# An antibody Fv against a bacterial DUF4258 domain-containing protein

Target sequence: MSDKAEPLHTIRALIEQKRYRIRIHAVQHMIKEGFTEDDIVSVMQSGRILENYHEEARCLILGYVTTAASSPTPLHVLCDHSNKDAVDIVTPYIPQKPWWRTETKRGRIQ

Starting design: VH: EVKLEESGGGLVQPGGSMKLSCAASGFTENLNFTDWVRQSPEKGLEWVAEILSAMYGYATNYAESVKGRFTISRDDSRSVVYLQMNNLKPEDTGIYYCTGAQLWYWGQGTTLTVSS VL: DIVLTQSPASLAVSLGQRATISCRASESDSSGSKVTVNWFQQKAGQPPKFLIYANSKLVSGVPARFSGSGSGTDFSLIIHPVEEDDTAVYFCQQNSELPLTFGGGTKLEIK

Modelled complex:
Amino acid sequence: MSDKAEPLHTIRALIEQKRYRIRIHAVQHMIKEGFTEDDIVSVMQSGRILENYHEEARCLILGYVTTAASSPTPLHVLCDHSNKDAVDIVTPYIPQKPWWRTETKRGRIQ
Amino acid sequence: EVKLEESGGGLVQPGGSMKLSCAASGFTENLNFTDWVRQSPEKGLEWVAEILSAMYGYATNYAESVKGRFTISRDDSRSVVYLQMNNLKPEDTGIYYCTGAQLWYWGQGTTLTVSS
Amino acid sequence: DIVLTQSPASLAVSLGQRATISCRASESDSSGSKVTVNWFQQKAGQPPKFLIYANSKLVSGVPARFSGSGSGTDFSLIIHPVEEDDTAVYFCQQNSELPLTFGGGTKLEIK
């Protein structure tokens, strides 16, 4: 069973060795949404897996970072760990308020 | 600013039950995690349970010492998180803090005393 | 479970001097993964207050005289210069795996 171990420890070992790549879509999110590479790294190191997409060797990790507004900001990081030599940071983003209402996706009043 | 306020603590006999409430107010859209943490002189700070938001299916996790006895739940329409505690033991005595956003926000705590 | 061991248990420091608080993490049973720690301050009669996350990142609004360092299994909280308002118990804490765990605390007194 190739994915029997939790991938987070493998991902964190690579992150600590600076073996990660930030995809162009990730850079676009960083610029648009105002979080940094250091923020992404901190989420990878201390966050927790929310979803594990075993067939694609991808996982979604959640952590919290501080922005200039002094409030903790949730940050999602979708990463690809199919390459044993490096983790790909595919899509980091700040989750949007409407997406937290999962029953309808219509953005019900919270 | 998010504010958390616990209620429901008190004195209970061993084997009894108690339900704690945590009312959240302010900018609560960022509360993807809500955790209960307790504190006692003997054990210090001890994580108890967590519940994730609706986006994550309200997933729950429990410390081994409370698994099967405690149930965490949340009512998003009222912005309240609950901790139902059954079969209470003296070692459950402590101050119970409601926390949010992976321990960034803390309430003032509510005291539970389990004693005959 | 990741056990966090703090030292010293208590510390008395003169105003304006340096306080150094250590936190050592046991290795995880599941991976041997490196641990990342947060630091909290708790004053008498209050809940813990978040100071530092991800080993060394200062929470917004926390004075720059607080700093964190370390990686892997050995971490430090440094307060320099120490001020009277710093009288508190300081805890390290890890989110690297469940269960979340805390160090036993270090009481800082100003002498």

The site spanned the target's helices (H9, R12, E16, S42, Q45, S46), strands (R48, L62, Y64, H76) and neighboring loops (T66, P72). The heavy chain lay mainly over the strands, and the light chain mainly against the helices. Numbering is sequential along each chain.

All structures and outcomes here were predicted, not measured, and real binding may differ. Each trial was made on, and compared with, the working design, meaning the best so far.

## The central strands and their surroundings

In trial 1, heavy-chain W104→F + light-chain S31→G + light-chain K57→R was predicted to weaken binding greatly. W104 had rested against target Y64, T66 and P72, S31 against H9, and K57 against S42. The variant could not be placed reliably. A smaller ring may have covered the Y64 patch poorly, but no mutation was tested alone.

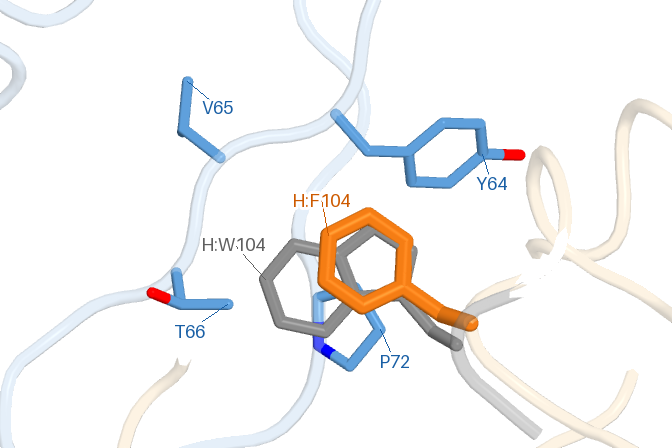
Heavy-chain W104→F by target Y64, T66 and P72, with the old side chain gray, the new one orange and target residues blue. Dashes in these pictures mark polar contacts in a single prediction; only those that persist from model to model count as bonds in the text.

Trial 2, heavy-chain F33→R + light-chain S31→N, was flagged for a possible large affinity loss. F33 had lain against target R48 and L62, and S31 beside H9. No dependable pose emerged. Arginine would trade a nonpolar ring for a positive charge beside R48, a plausible but unisolated cause.

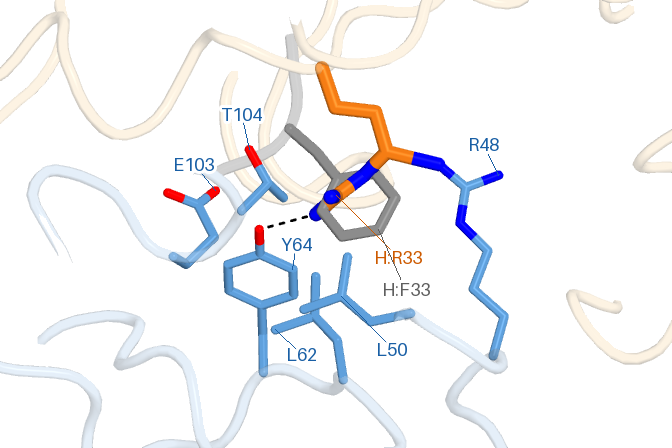
Heavy-chain F33→R near target R48, L62 and Y64.

Trial 3 modeled heavy-chain M55→L + A101→W, which appeared to impair binding severely. M55 had touched target W100, and A101 had sat against Y64. The new arrangement was uncertain, though tryptophan may have been too bulky for a place where alanine already reached the target.

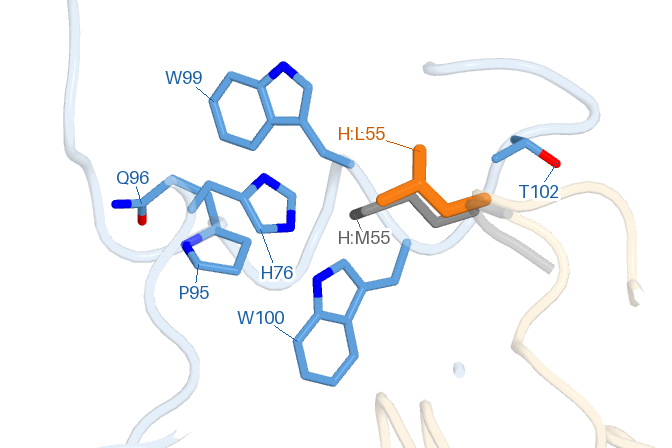
Heavy-chain M55→L near target H76 and W100, with the variant laid onto the earlier pose.

Trial 4 changed heavy-chain E29→I, and the predicted hold on the target was far looser. E29 had only grazed target K97, and the variant found no convincing position. Lost charge attraction is conceivable, but so faint a contact did not explain the drop.

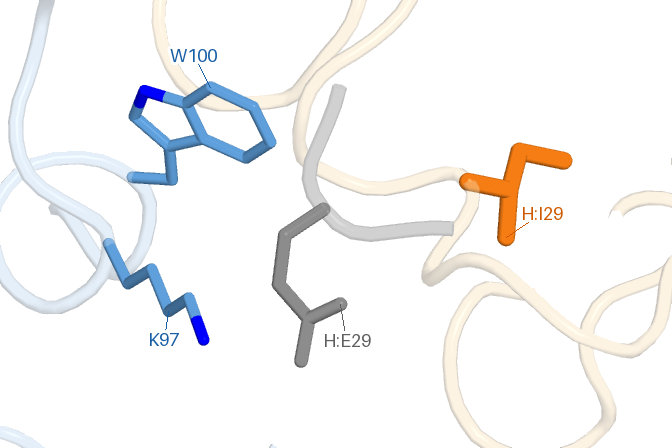
Heavy-chain E29→I near target K97 and W100, with the variant laid onto the earlier pose.

In trial 5, light-chain S33→F + S60→F + L98→K was computed to be very unfavorable for binding. These residues had met target H9, S70 and R48, respectively; their replacements could not be located with confidence. Crowding by the rings or repulsion between lysine and R48 could have been responsible.

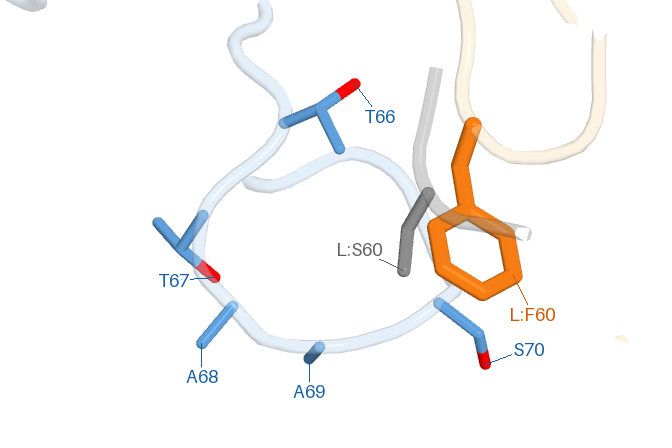
Light-chain S60→F beside target T66 through S70.

## The rim and the heavy-chain contacts

In trial 6, heavy-chain A54→H was predicted to leave binding about unchanged. Neither side chain kept a consistent contact with the target, so this CDR-H2 position probably had room to spare.

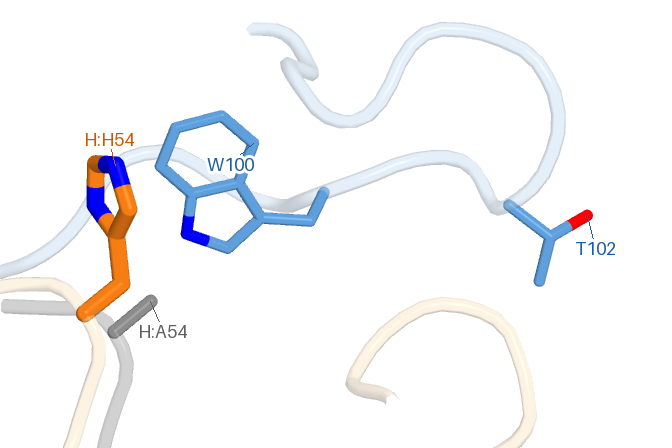
Heavy-chain A54→H near target W100 and T102.

Trial 7, light-chain S31→T, was flagged as probably making little difference to affinity. Serine had leaned on target H9, whereas threonine formed a backbone hydrogen bond to it. This exchange brought no clear advantage, and serine stayed.

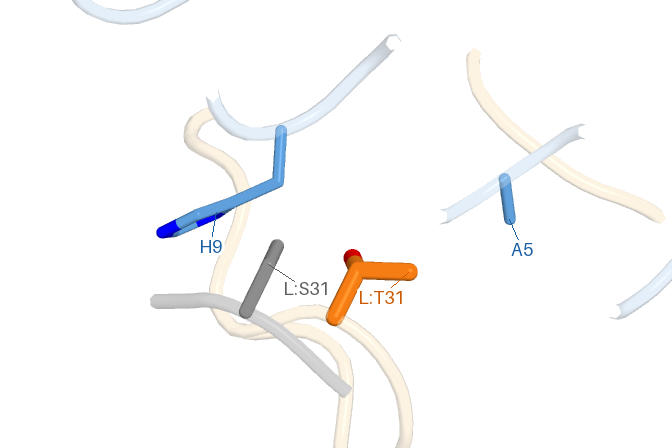
Light-chain S31→T beside target A5 and H9.

Trial 8 modeled heavy-chain E50→K + Y105→E, which appeared to damage binding badly. E50 had formed a salt bridge with target R48, and Y105 had covered P72. The complex became too uncertain to read. Lysine would oppose R48's charge, and glutamate would be a poor partner for proline's nonpolar ring; either could have mattered.

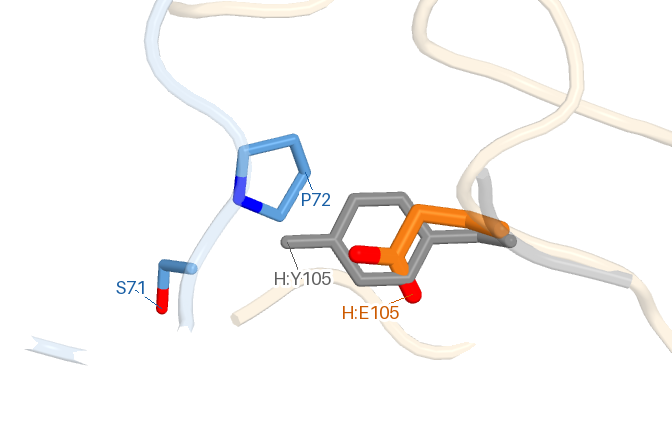
Heavy-chain Y105→E near target S71 and P72, with the variant laid onto the earlier pose.

Trial 9 changed heavy-chain N30→G + heavy-chain F33→Q + light-chain S33→N, and the expected grip was much weaker. N30 had hydrogen-bonded to target Y64 and the P72 backbone while touching P74; F33 had met R48 and L62, and S33 had met H9. No trustworthy pose remained. Both polar replacements of F33 thus fared badly, though always alongside other mutations.

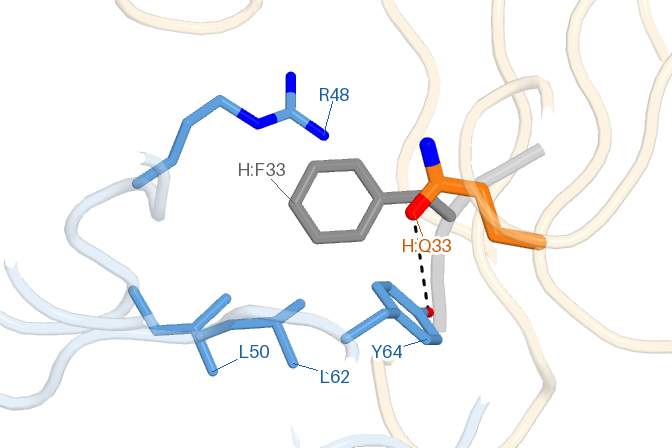
Heavy-chain F33→Q among target R48, L50, L62 and Y64.

## The light chain against the helices

In trial 10, heavy-chain T28→W + light-chain S96→I was computed to be roughly neutral for binding. Position 28 made no lasting contact either way. I96 nestled against target R12 in place of serine's backbone hydrogen bond, while light-chain T36 lost touch with S46. The changes may have balanced out, and neither mutation was kept.

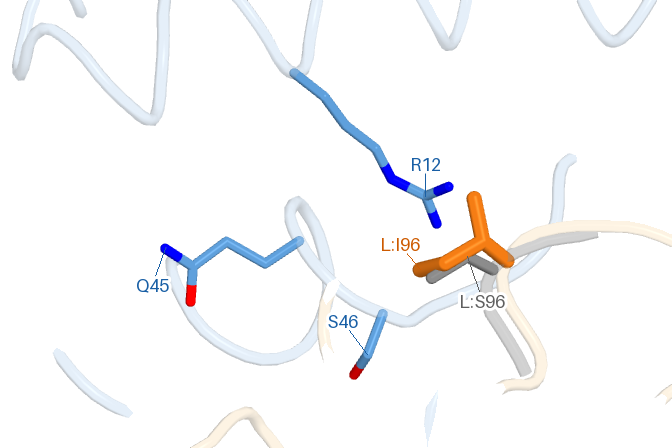
Light-chain S96→I beside target R12, Q45 and S46.

In trial 11, light-chain T36→L was predicted to weaken binding sharply. Threonine had hydrogen-bonded to the target's Q45 backbone and touched S46. The leucine variant had no well-defined placement, suggesting that a longer side chain fitted poorly against this helix.

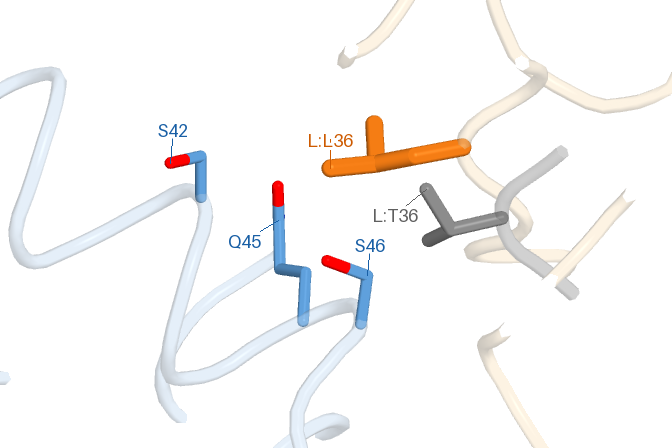
Light-chain T36→L facing target S42, Q45 and S46.

Trial 12, light-chain K34→Y + N95→Q + E97→Y, was flagged for a possible affinity gain. K34 had reached only target E16, but Y34 lay along R12, A13 and E16. Q95 brushed S46, where asparagine had skimmed S46 through R48, and Y97 came lightly against H9 and R12, where glutamate had held no contact. Light-chain T36 lost its S46 contact. Broader aromatic coverage of the helix probably helped, although the credit could not be divided. All three mutations entered the working design.

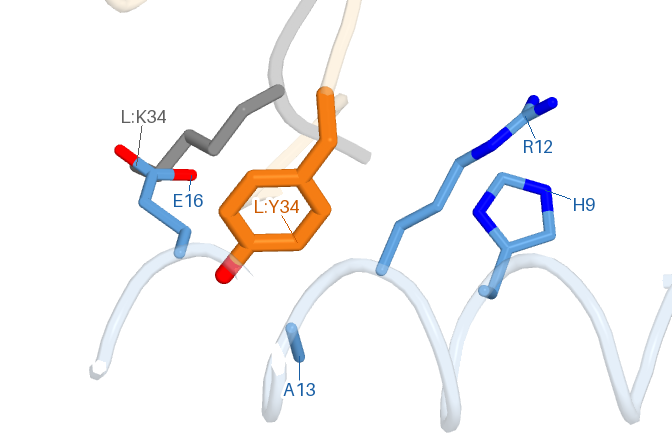
Light-chain K34→Y along target H9, R12, A13 and E16.

Trial 13 modeled light-chain T36→V, which appeared to enhance binding and was carried forward. By then T36 simply rested on target Q45, without its earlier hydrogen bond, and valine did the same. Elsewhere, heavy-chain M55 lost a contact with P95. The contacts did not explain the gain. Valine keeps threonine's compact, branched shape without the hydroxyl, so, given leucine's result on the earlier design, shape may have mattered more than polarity.

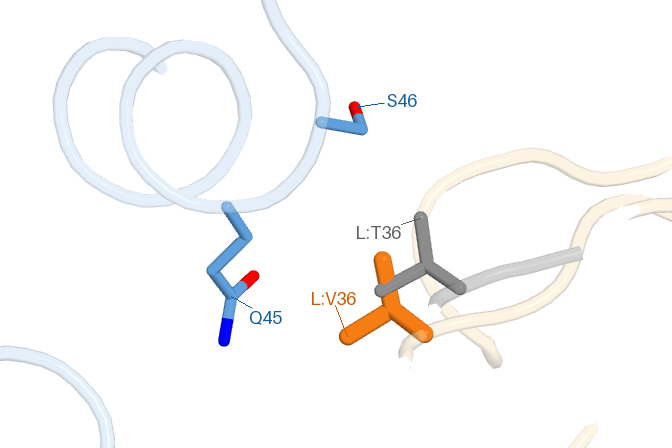
Light-chain T36→V facing target Q45 and S46.

Trial 14 changed light-chain G32→T + Y34→G + S96→E, and the predicted hold was far looser. G32 had grazed target H9, Y34 had contacted E16, and S96 had hydrogen-bonded to R12 and the Q45 backbone. The variant could not be positioned convincingly. Losing the tyrosine ring may have hurt, as may burying a charge at position 96, where isoleucine had been tolerated.

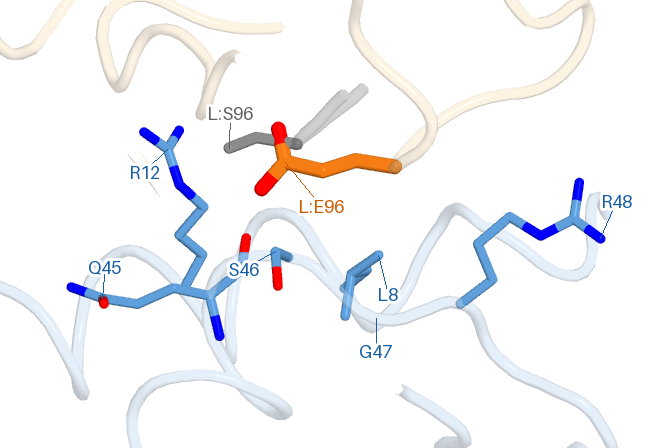
Light-chain S96→E among target L8, R12, Q45 and R48.

## CDR-H2 and the stretch around Y64

In trial 15, heavy-chain L52→G + heavy-chain M55→Y + light-chain S31→N was computed to be strongly unfavorable for binding. G52 gave up leucine's slight contact with target L50, Y55 left W100 for H76, P95 and Q96, and N31 shifted from H9 to M1. Heavy-chain N32 gained contact with P74, light-chain Y34 a backbone hydrogen bond to R12, and light-chain V36 contact with S46. However, heavy-chain N30 and N32 lost their backbone hydrogen bonds to Y64, and light-chain Y53 no longer leaned on T66. Those central losses apparently outweighed the additions.

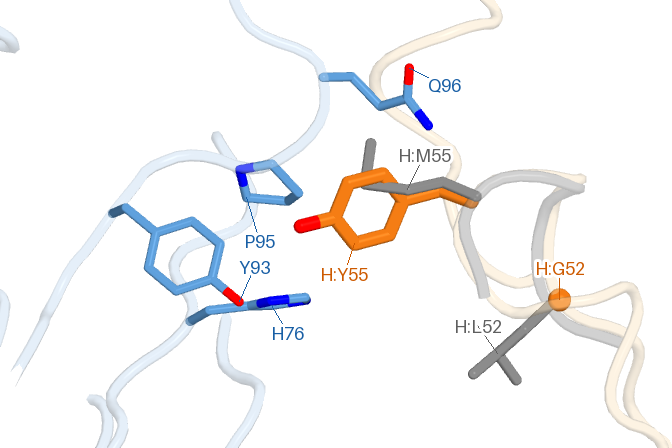
Heavy-chain M55→Y + L52→G near target H76, P95 and Q96, with the old binder laid onto the new pose.

In trial 16, heavy-chain M55→Q + L103→F was predicted to strengthen binding, and both mutations were retained. Q55 gave up methionine's contact with target W100 and only skimmed H76 and P98, while position 103 had no stable target contact before or after. Light-chain Y97 gained a hydrogen bond to H9, so the benefit may have been indirect.

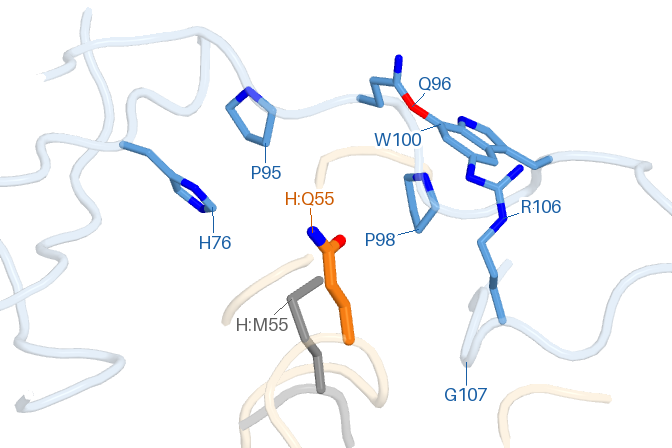
Heavy-chain M55→Q near target H76, P98 and W100.

Trial 17, heavy-chain E29→G + heavy-chain Q102→N + light-chain Y53→F, was flagged for a possible steep affinity loss. E29 had brushed target P98, Q102 had met Y64, and the framework residue Y53 had lain against V65 and T66, hydrogen-bonding to the T66 backbone. No credible pose resulted. Phenylalanine lacks tyrosine's hydroxyl and asparagine has less reach than glutamine, but replacing E29 alone had already proved costly.

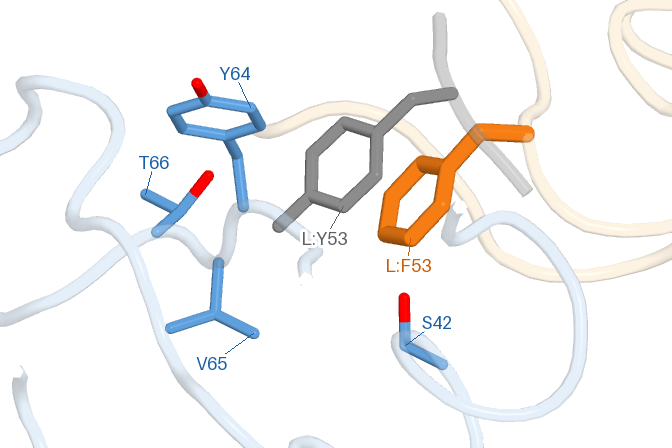
Light-chain Y53→F beside target S42, Y64, V65 and T66.

## The whole interface

The best design came from trial 16. It carried heavy-chain M55→Q + L103→F and light-chain K34→Y + T36→V + N95→Q + E97→Y, and was predicted to bind far better than the start, with a confidently modeled interface.

Final design: VH: EVKLEESGGGLVQPGGSMKLSCAASGFTENLNFTDWVRQSPEKGLEWVAEILSAQYGYATNYAESVKGRFTISRDDSRSVVYLQMNNLKPEDTGIYYCTGAQFWYWGQGTTLTVSS VL: DIVLTQSPASLAVSLGQRATISCRASESDSSGSYVVVNWFQQKAGQPPKFLIYANSKLVSGVPARFSGSGSGTDFSLIIHPVEEDDTAVYFCQQQSYLPLTFGGGTKLEIK

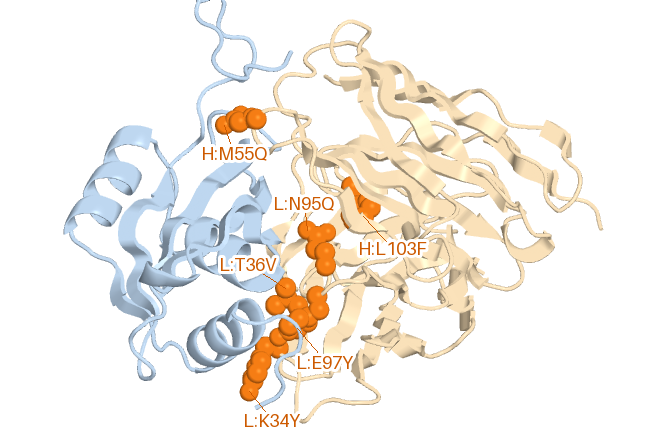
The final complex, with the target pale blue, the binder pale orange and the mutated side chains as orange spheres.

Over the target's strands, the predictions favored keeping Y64 surrounded: hydrogen bonds from heavy-chain N30 and N32, aromatic rings at F33 and W104, and close contact from A101 and Q102. They also favored heavy-chain E50 opposite R48, Y56 at H76 and Y105 on P72, with light-chain Y53 bonding to the T66 backbone. Much of this rested on combined mutations or preserved contacts rather than isolated tests.

Against the helices, the predictions favored light-chain tyrosines at 34 and 97 covering H9 through E16, a compact valine at 36 against Q45, and an uncharged residue at 96 near R12. In the final model, light-chain E27 also paired with target K4, and light-chain K57 with D38 and D39.

The predictions argued against positive charge near target R48, extra bulk at light-chain 36 or heavy-chain 101, replacing heavy-chain E29, and trading the Y64 hydrogen bonds for contacts at the rim.